Single-residue changes in a minibinder against nucleoside 2-deoxyribosyltransferase

The target was nucleoside 2-deoxyribosyltransferase. The site comprised a helix rich in alanine and other aliphatic residues, neighbouring strands and loops, and a largely basic helix near the C terminus. All structures and outcomes described here were computed predictions and were not verified by measurement.

Target sequence: MKKIYISGKITNNANYKADFEAAELALKIAGFQPVNPAEEHLPDGATWADYMRHDIKLLCDCDAIYMLNGWRESAGAKIEHKLARDLGIEIIYEIKKPVYNTEYRHAQYMKNREEINRKARARYRAKCGIKAIKEAE

Starting binder sequence: MAKKAREEAIEELRELGMSDEEIEKKIKVVENAVEGYSDEELEQALNIIDTVLPDEELEILINLMRALRKQ

Modelled complex:
């Protein structure tokens, strides 16, 4: 199971817990093992550097990093991004979409369900390693 | 109605070539998510799932989530 570290802006982001939890939930549903550093608790008195060192250990044990929108405004996330790039850890970016239209996608899916399912069976077997998708980029 | 939607999702995932073990785990995660999160939280997660999951699997999960939510 692929481990994916969640990286993003925590300071000056009132909704950071919700953003990290949404990513964690999404990655679980997708079949990955999320690592959510926003839920880590260090002893009282821990400094920013203490948290960064802890989080870097978590990242190094992961197969990929998922960059939340706004990560460029976070000193910690920028450090994690550079480390992932330098170590060859896969980097996945949150795609910001203005509108997600599930009703439209549902209607298109139902229109050609059997043909879609037949093609998806072939694609699913080819995608048994996320690695193949990464290499096609 | 929820039981019918669950059975349909299982059948569709099996047709994609997913093992029964993987299907069981995925269905359980989805059911727990619908029970434990608001519509707004689920929509945010769906936007993220779209970046990492094939379209065909995503549509199956969306259909299941919608059916479970209407209870």
């Amino acid at each position: 199971m692929k481990k994916i570290y969640i990286s993003g802006k925590i300071t000056n982001n009132a909704n950071y817990k919700a953003d990290f939890e949404a990513a964690e939930l999404a990655l679980k549903i997708a079949g990955f093992q999320p690592v959510n550093p926003a839920e880590e608790h260090l002893p009282d008195g821990a400094t920013w550097a203490d948290y960064m060192r802890h989080d870097i250990k978590l990242l190094c044990d992961c197969d990929a990093i998922y960059m939340l929108n706004g990560w460029r405004e976070s000193a910690g996330a920028k450090i994690e991004h550079k480390l992932a790039r330098d170590l060859g850890i896969e980097i996945i970016y949150e795609i910001k979409k203005p509108v997600y239209n599930t009703e439209y996608r549902h209607a298109q899916y139902m229109k050609n369900r059997e043909e879609i399912n037949r093609k998806a069976r072939a694609r699913y077997r080819a995608k048994c390693g996320i690695k193949a998708i990464k290499e096609a980029e | 109605m929820a039981k019918k939607a669950r059975e349909e999702a299982i059948e569709e995932l099996r047709e994609l070539g997913m093992s029964d073990e993987e299907i069981e785990k995925k269905i359980k995660v989805v059911e727990n998510a619908v029970e434990g999160y608001s519509d707004e939280e689920l929509e945010q997660a769906l936007n993220i799932i779209d970046t990492v999951l094939p379209d065909e699997e995503l549509e199956i999960l969306i259909n299941l989530m919608r059916a479970l939510r209407k209870q």

The 71-residue binder had four helices and met the target chiefly through helix 3. Each mutant carried one change to the parent sequence, meaning the best design up to that point.

(1) Glu57→Ala changed a residue in binder helix 4 that had no steady contact with the target. Predicted affinity was compromised, and the parent sequence was kept. The mutant could not be placed on the target with confidence. Losing a negative charge near the target's basic helix may have mattered, although no direct contact showed this.

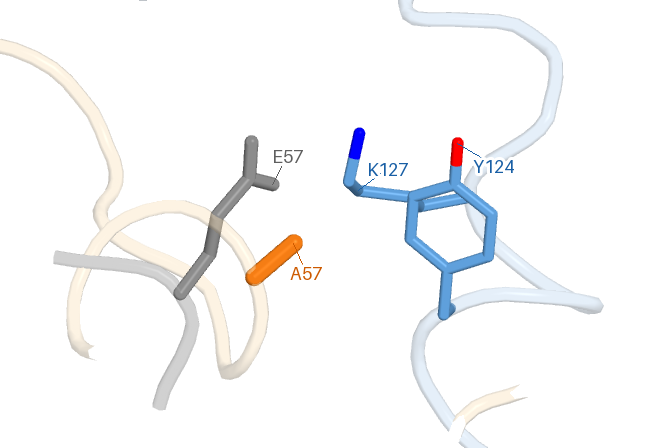
Glu57→Ala laid onto the parent's pose, with the old side chain in gray, the new one in orange, and target Tyr124 and Lys127 in blue. These views use one predicted model apiece and draw its polar contacts as dashes; the text goes by what most predictions agree on, which may be fewer bonds.

(2) Ile49→Val shortened a helix 3 side chain that rested against target Ala26 and Ile29. This change tended to improve modelled binding, and the mutant became the parent sequence. Val49 kept both contacts while the binder shifted on the target. Valine retains the branched, nonpolar character of isoleucine with one carbon fewer, which may have let the helices fit together better.

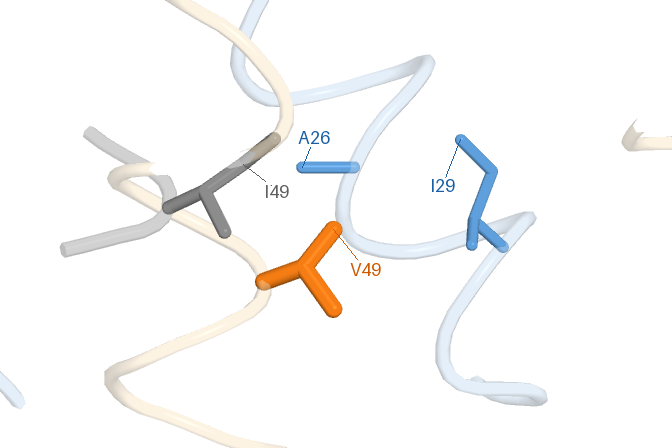
Ile49→Val with target Ala26 and Ile29.

(3) Glu56→Arg reversed a charge in helix 4. Glu56 had paired with target Arg123 in the starting design but had no stable partner in the current parent. Relative to that parent, the mutant was predicted to bind far worse, and it was discarded. No reliable bound arrangement emerged, possibly because nearby target Arg118 and Lys119 repelled the arginine.

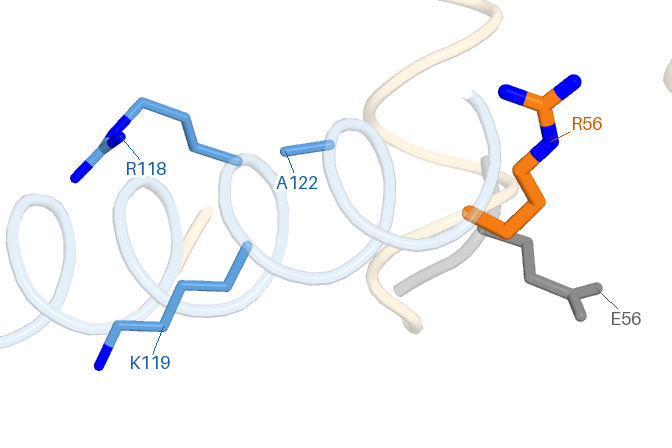
Glu56→Arg with target Arg118, Lys119 and Ala122.

(4) Leu42→Met replaced a helix 3 residue that only grazed target Leu25. The expected effect was much weaker binding, so leucine stayed. Methionine made the same marginal contact, but the binder moved and its Ala45 came away from target Ala26. The branched leucine may have helped to position helix 3 in a way that the more flexible methionine could not.

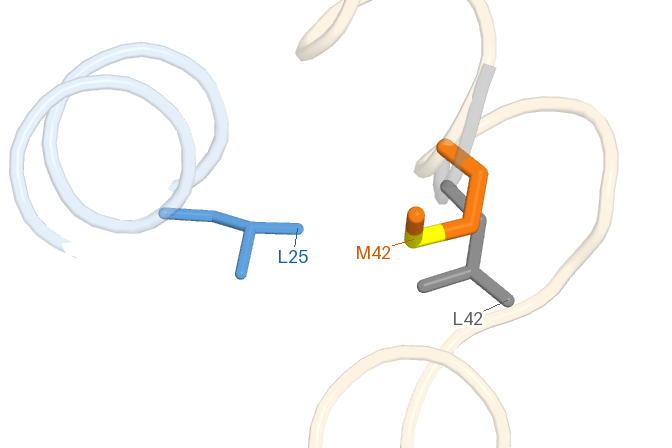
Leu42→Met with target Leu25.

(5) Val49→Gly removed the helix 3 side chain lying against target Ala26 and Ile29. Predicted affinity was severely compromised, and valine was retained. The model found no dependable placement for the mutant. Glycine probably left a hydrophobic gap and loosened the helix, so the benefit of trimming isoleucine did not extend to removing the side chain.

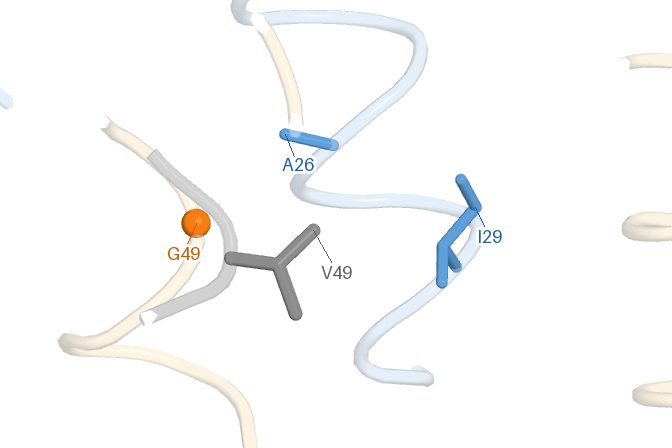
Val49→Gly laid onto the parent's pose, with target Ala26 and Ile29.

(6) Leu58→Ala truncated a helix 4 residue with no persistent target contact. The change greatly worsened modelled binding and was dropped. The binder's position became uncertain, which the interface contacts did not explain. The leucine may have supported the binder's own fold.

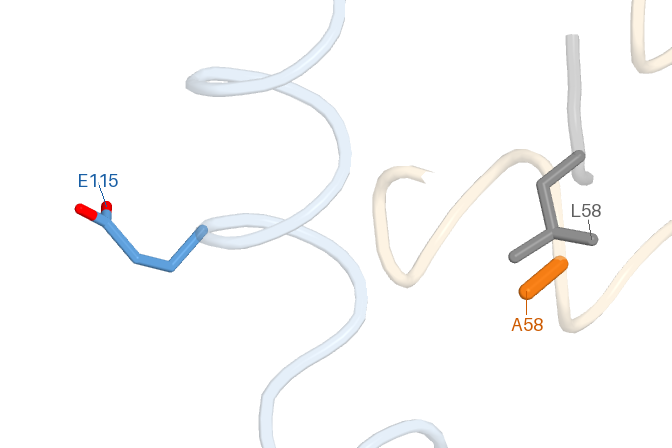
Leu58→Ala with target Glu115.

(7) Leu42→Glu put a charge where helix 3 lightly brushed target Leu25. Compared with the parent sequence, the mutant was predicted to bind far worse and was not kept. Glu42 packed against Leu25 in a shifted pose, and binder Tyr37 gained a hydrogen bond to target Lys28. Binder Glu41 met target Ala18 but also approached the like charge of target Glu21. Meanwhile, binder Ile48 lost target Ala23 and Tyr66, and binder Val52 lost target Phe32. As with methionine, replacing the leucine appeared to unseat helix 3, at a cost the new contacts did not repay.

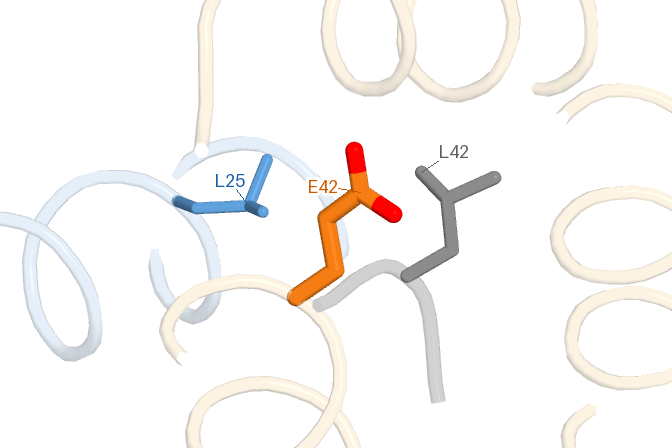
Leu42→Glu with target Leu25.

(8) Glu12→Asp shortened an acidic residue in helix 1, whose initial salt bridge to target Arg113 was already absent from the parent. Binding was expected to be neither appreciably stronger nor weaker, and the parent sequence stood. Aspartate also found no steady partner, consistent with a position that tolerated either acid.

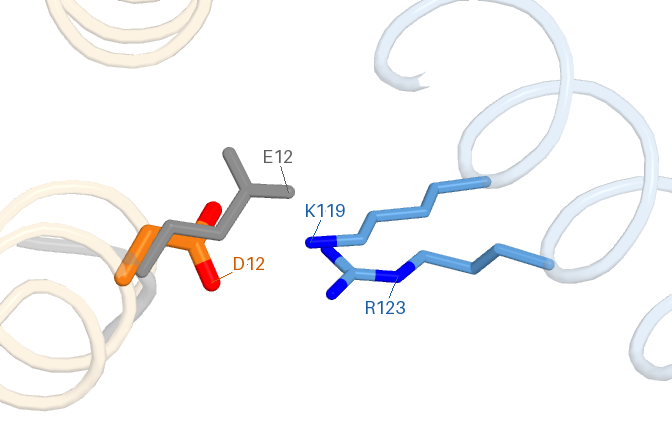
Glu12→Asp with target Lys119 and Arg123.

(9) Leu58→Asp introduced an acid at a helix 4 position that made no lasting contact with the target. Predicted affinity fell sharply, and leucine was kept. The complex could not be modelled confidently. Repulsion from target Glu115 was possible, but the similar result with alanine pointed more to the loss of a large nonpolar side chain.

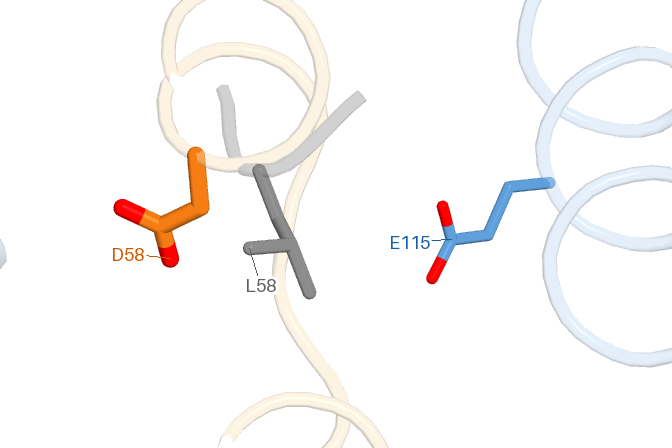
Leu58→Asp laid onto the parent's pose, with target Glu115.

(10) Ile60→Val trimmed another helix 4 residue without a steady target contact. This change tended to improve computed binding and was carried forward alongside Val49. Val60 did not engage the target either, but its neighbour Glu59 gained packing against target Tyr109. The benefit was presumably indirect, perhaps through a small adjustment in how helix 4 sat.

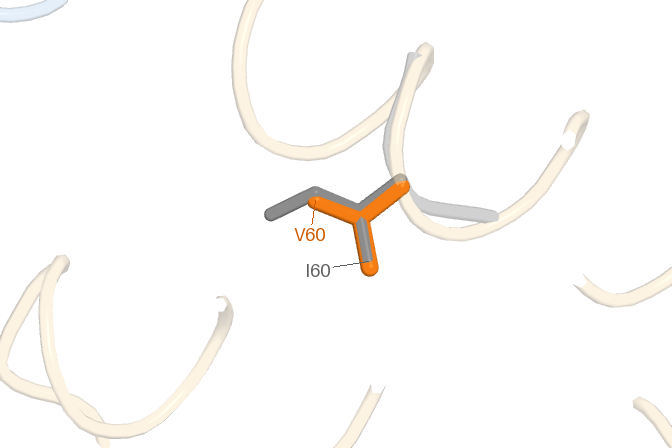
Ile60→Val with the old binder laid onto the new pose and no target residue close enough to be drawn.

(11) Ile62→Thr placed a smaller, polar side chain where helix 4 touched target Thr102. Relative to the parent sequence, the mutant was predicted to bind worse, and it was set aside. Thr62 held no steady contact and the binder shifted, separating its Tyr37 from target Glu21 and its Glu59 from target Tyr109. The nonpolar bulk of isoleucine had probably steadied this edge of the interface.

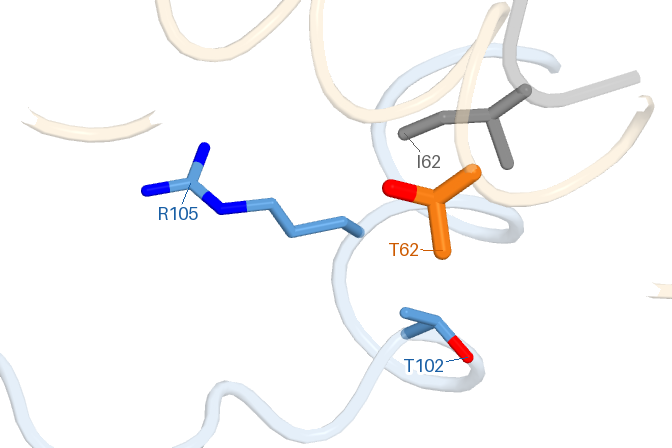
Ile62→Thr with target Thr102 and Arg105.

(12) Thr51→Asn altered a helix 3 residue that hydrogen-bonded to target Tyr66 and lay against target Ile95. The expected effect was much weaker binding, and threonine remained. Asn51 preserved both interactions, though in a shifted pose, so the contacts alone did not explain the loss. The compact, branched shape of threonine may have fitted better than the longer amide.

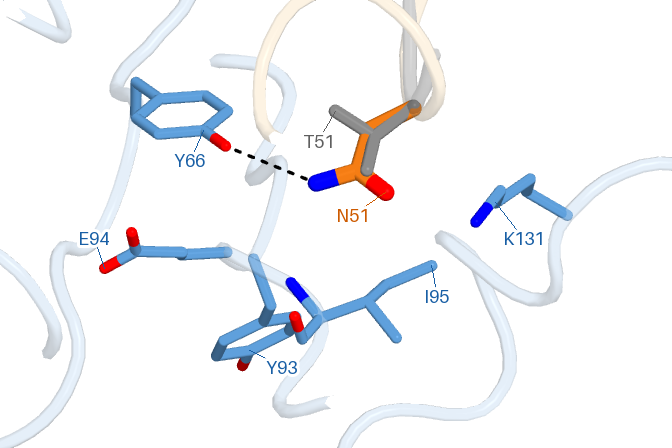
Thr51→Asn with the old binder laid onto the new pose, showing target Tyr66, Tyr93, Glu94 and Ile95.

(13) Ala33→Leu enlarged a helix 2 residue that sat against target Leu25. Predicted affinity was heavily compromised, and the change was rejected. No convincing bound position was found. The space beside Leu25 probably accommodated a methyl group but not a leucine side chain.

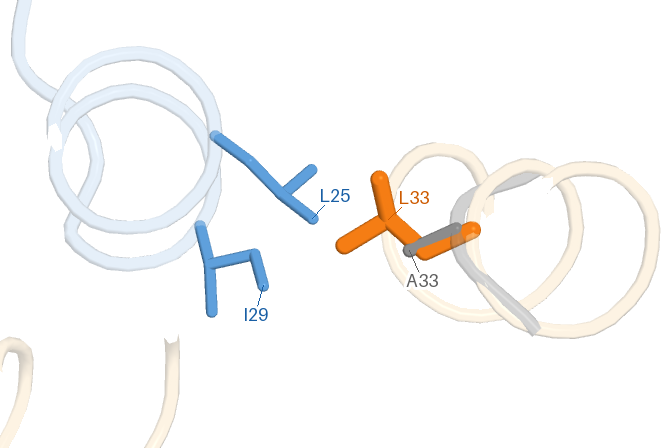
Ala33→Leu laid onto the parent's pose, with target Leu25 and Ile29.

(14) Glu59→Trp replaced a helix 4 residue that hydrogen-bonded to target His106 and packed against both it and Tyr109. The change tended to worsen modelled binding and was not adopted. Tryptophan lay against target Arg105 and Tyr109 but no longer engaged His106. Its aromatic surface apparently did not make up for the lost hydrogen bond and negative charge.

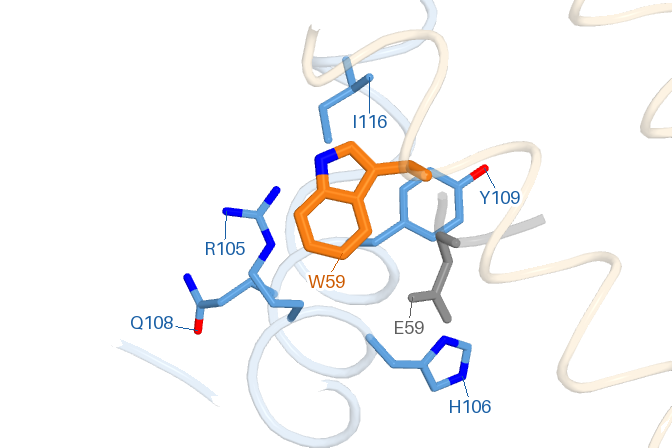
Glu59→Trp with target Arg105, His106 and Tyr109.

(15) Asp50→Trp removed a helix 3 acid that formed salt bridges with target Lys97 and Arg105. Against the parent sequence, the mutant was predicted to bind far worse, so aspartate stayed. In a shifted pose, Trp50 contacted target Ile95, Lys97 and Tyr109, and its backbone hydrogen-bonded to target Arg113. Binder Val52 gained target Ala30, while binder Glu59 lost Tyr109. Charge pairing probably suited this basic patch better than bulky packing did.

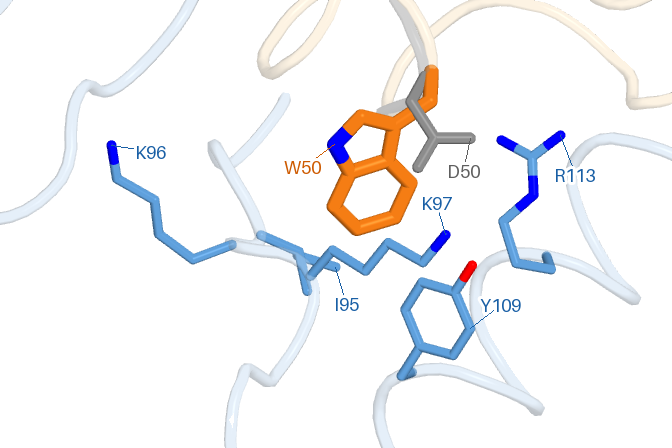
Asp50→Trp with the old binder laid onto the new pose, showing target Ile95, Lys97, Tyr109 and Arg113.

(16) Lys26→Met exchanged a helix 2 residue that hydrogen-bonded to the backbone of target Ile29 and Ala30. The expected effect was stronger binding, and the mutant became the parent sequence. Met26 only skimmed Ile29, but the binder repositioned. Its Glu22 formed a salt bridge with target Lys127, and its Asp50 gained a hydrogen bond and packing with target Tyr109. Binder Ala45 and Glu59 lost their packing against target Ala26 and Tyr109, respectively. Releasing the lysine's hydrogen bonds may have allowed a better overall fit.

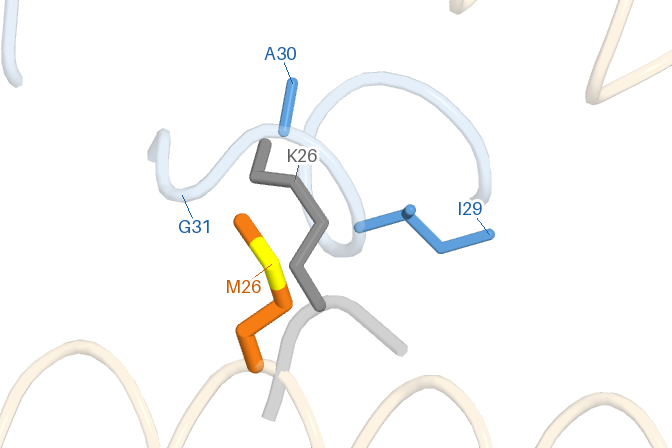
Lys26→Met with target Ile29, Ala30 and Gly31.

(17) Thr51→Asn was made again in the new parent. Here Thr51 hydrogen-bonded to target Tyr66, touched target Glu94 and Ile95, and bonded through its backbone to target Asn112. Predicted affinity was severely compromised, and threonine was retained. Asn51 kept the side-chain contacts, adding packing against Tyr66 and a hydrogen bond to the Ile95 backbone. However, the Asn112 bond disappeared, and binder Leu61 lost target Ile29. The same outcome in two backgrounds suggested that shape mattered here as well as hydrogen bonding.

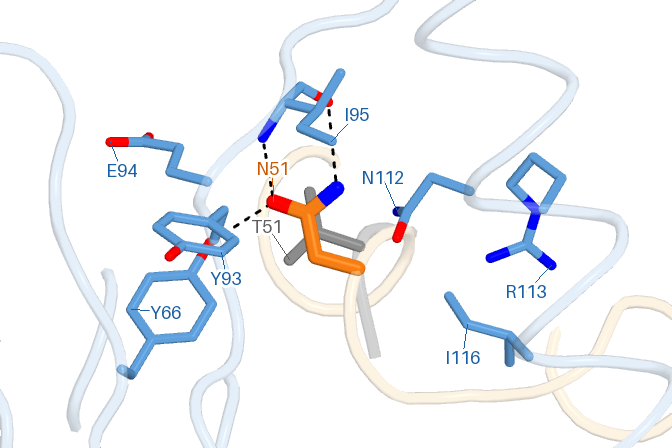
Thr51→Asn with target Tyr66, Glu94, Ile95 and Asn112.

(18) Glu7→Gln neutralized a helix 1 residue with no stable target partner. The change tended to leave modelled binding alone and was not carried forward. Gln7 likewise stayed off the target, which probably accounted for the tolerance. Binder Leu61 again lost target Ile29, suggesting that this contact alone counted for little.

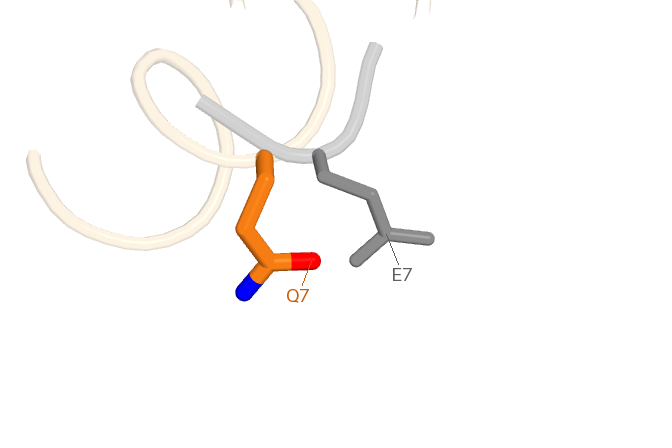
Glu7→Gln, with no target residue close enough to be drawn.

(19) Glu43→Asp shortened a helix 3 acid that had no sustained contact with the target. The mutant was predicted to bind about the same as the parent sequence, which was kept. Asp43 also lacked a partner, and preserving the charge away from the interface presumably disturbed little.

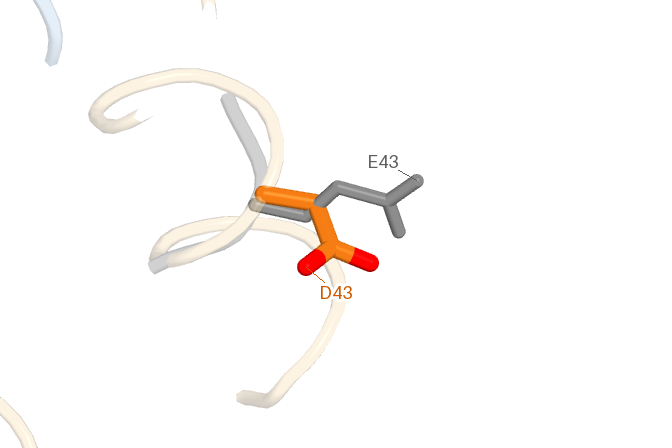
Glu43→Asp, with no target residue near enough to be shown.

The best design was mutant 16, which carried Lys26→Met + Ile49→Val + Ile60→Val. It had a confidently modelled interface and was predicted to bind far better than the starting design.

Final binder sequence: MAKKAREEAIEELRELGMSDEEIEKMIKVVENAVEGYSDEELEQALNIVDTVLPDEELEVLINLMRALRKQ

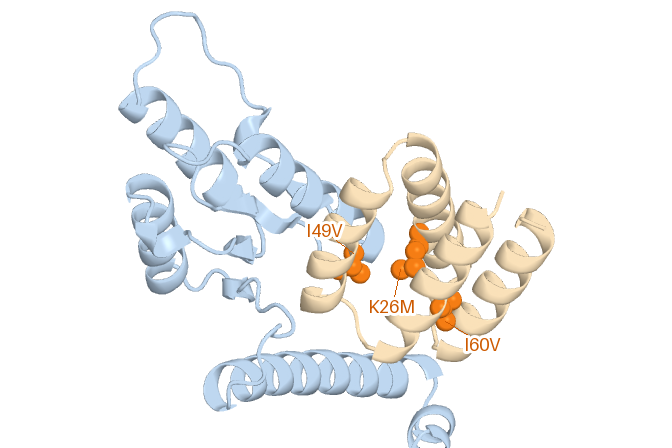
The whole final complex, with the target in pale blue, the binder in pale orange, and side chains that differ from the start as orange spheres.

Overall, the predictions favored a closely fitting nonpolar face against the target helix running from Ala22 to Ala30. Binder Ala45, Ile48, Val49, Val52 and Leu53 formed its centre, flanked by Val29, Ala33 and Tyr37. Side-chain size appeared important: binder position 49 did better with valine than with isoleucine or glycine, and position 33 with alanine than with leucine. At position 51, facing target Tyr66 and Ile95, threonine was strongly preferred to asparagine.

Along the target's basic helix, the predictions favored acidic partners. In the final model, binder Asp50 and Asp55 paired with target Arg113, binder Glu57 with target Arg123, and binder Glu22 with target Lys127. Tryptophan at binder position 50 or 59, arginine at 56 and alanine at 57 were all disfavored.

At binder positions with little or no direct contact, the predictions favored methionine over lysine at 26, valine over isoleucine at 60, and keeping Leu42, Leu58 and Ile62, while conservative changes at 7, 12 and 43 made little difference. They did not favor extra contacts gained at the expense of the central packing or the salt bridges.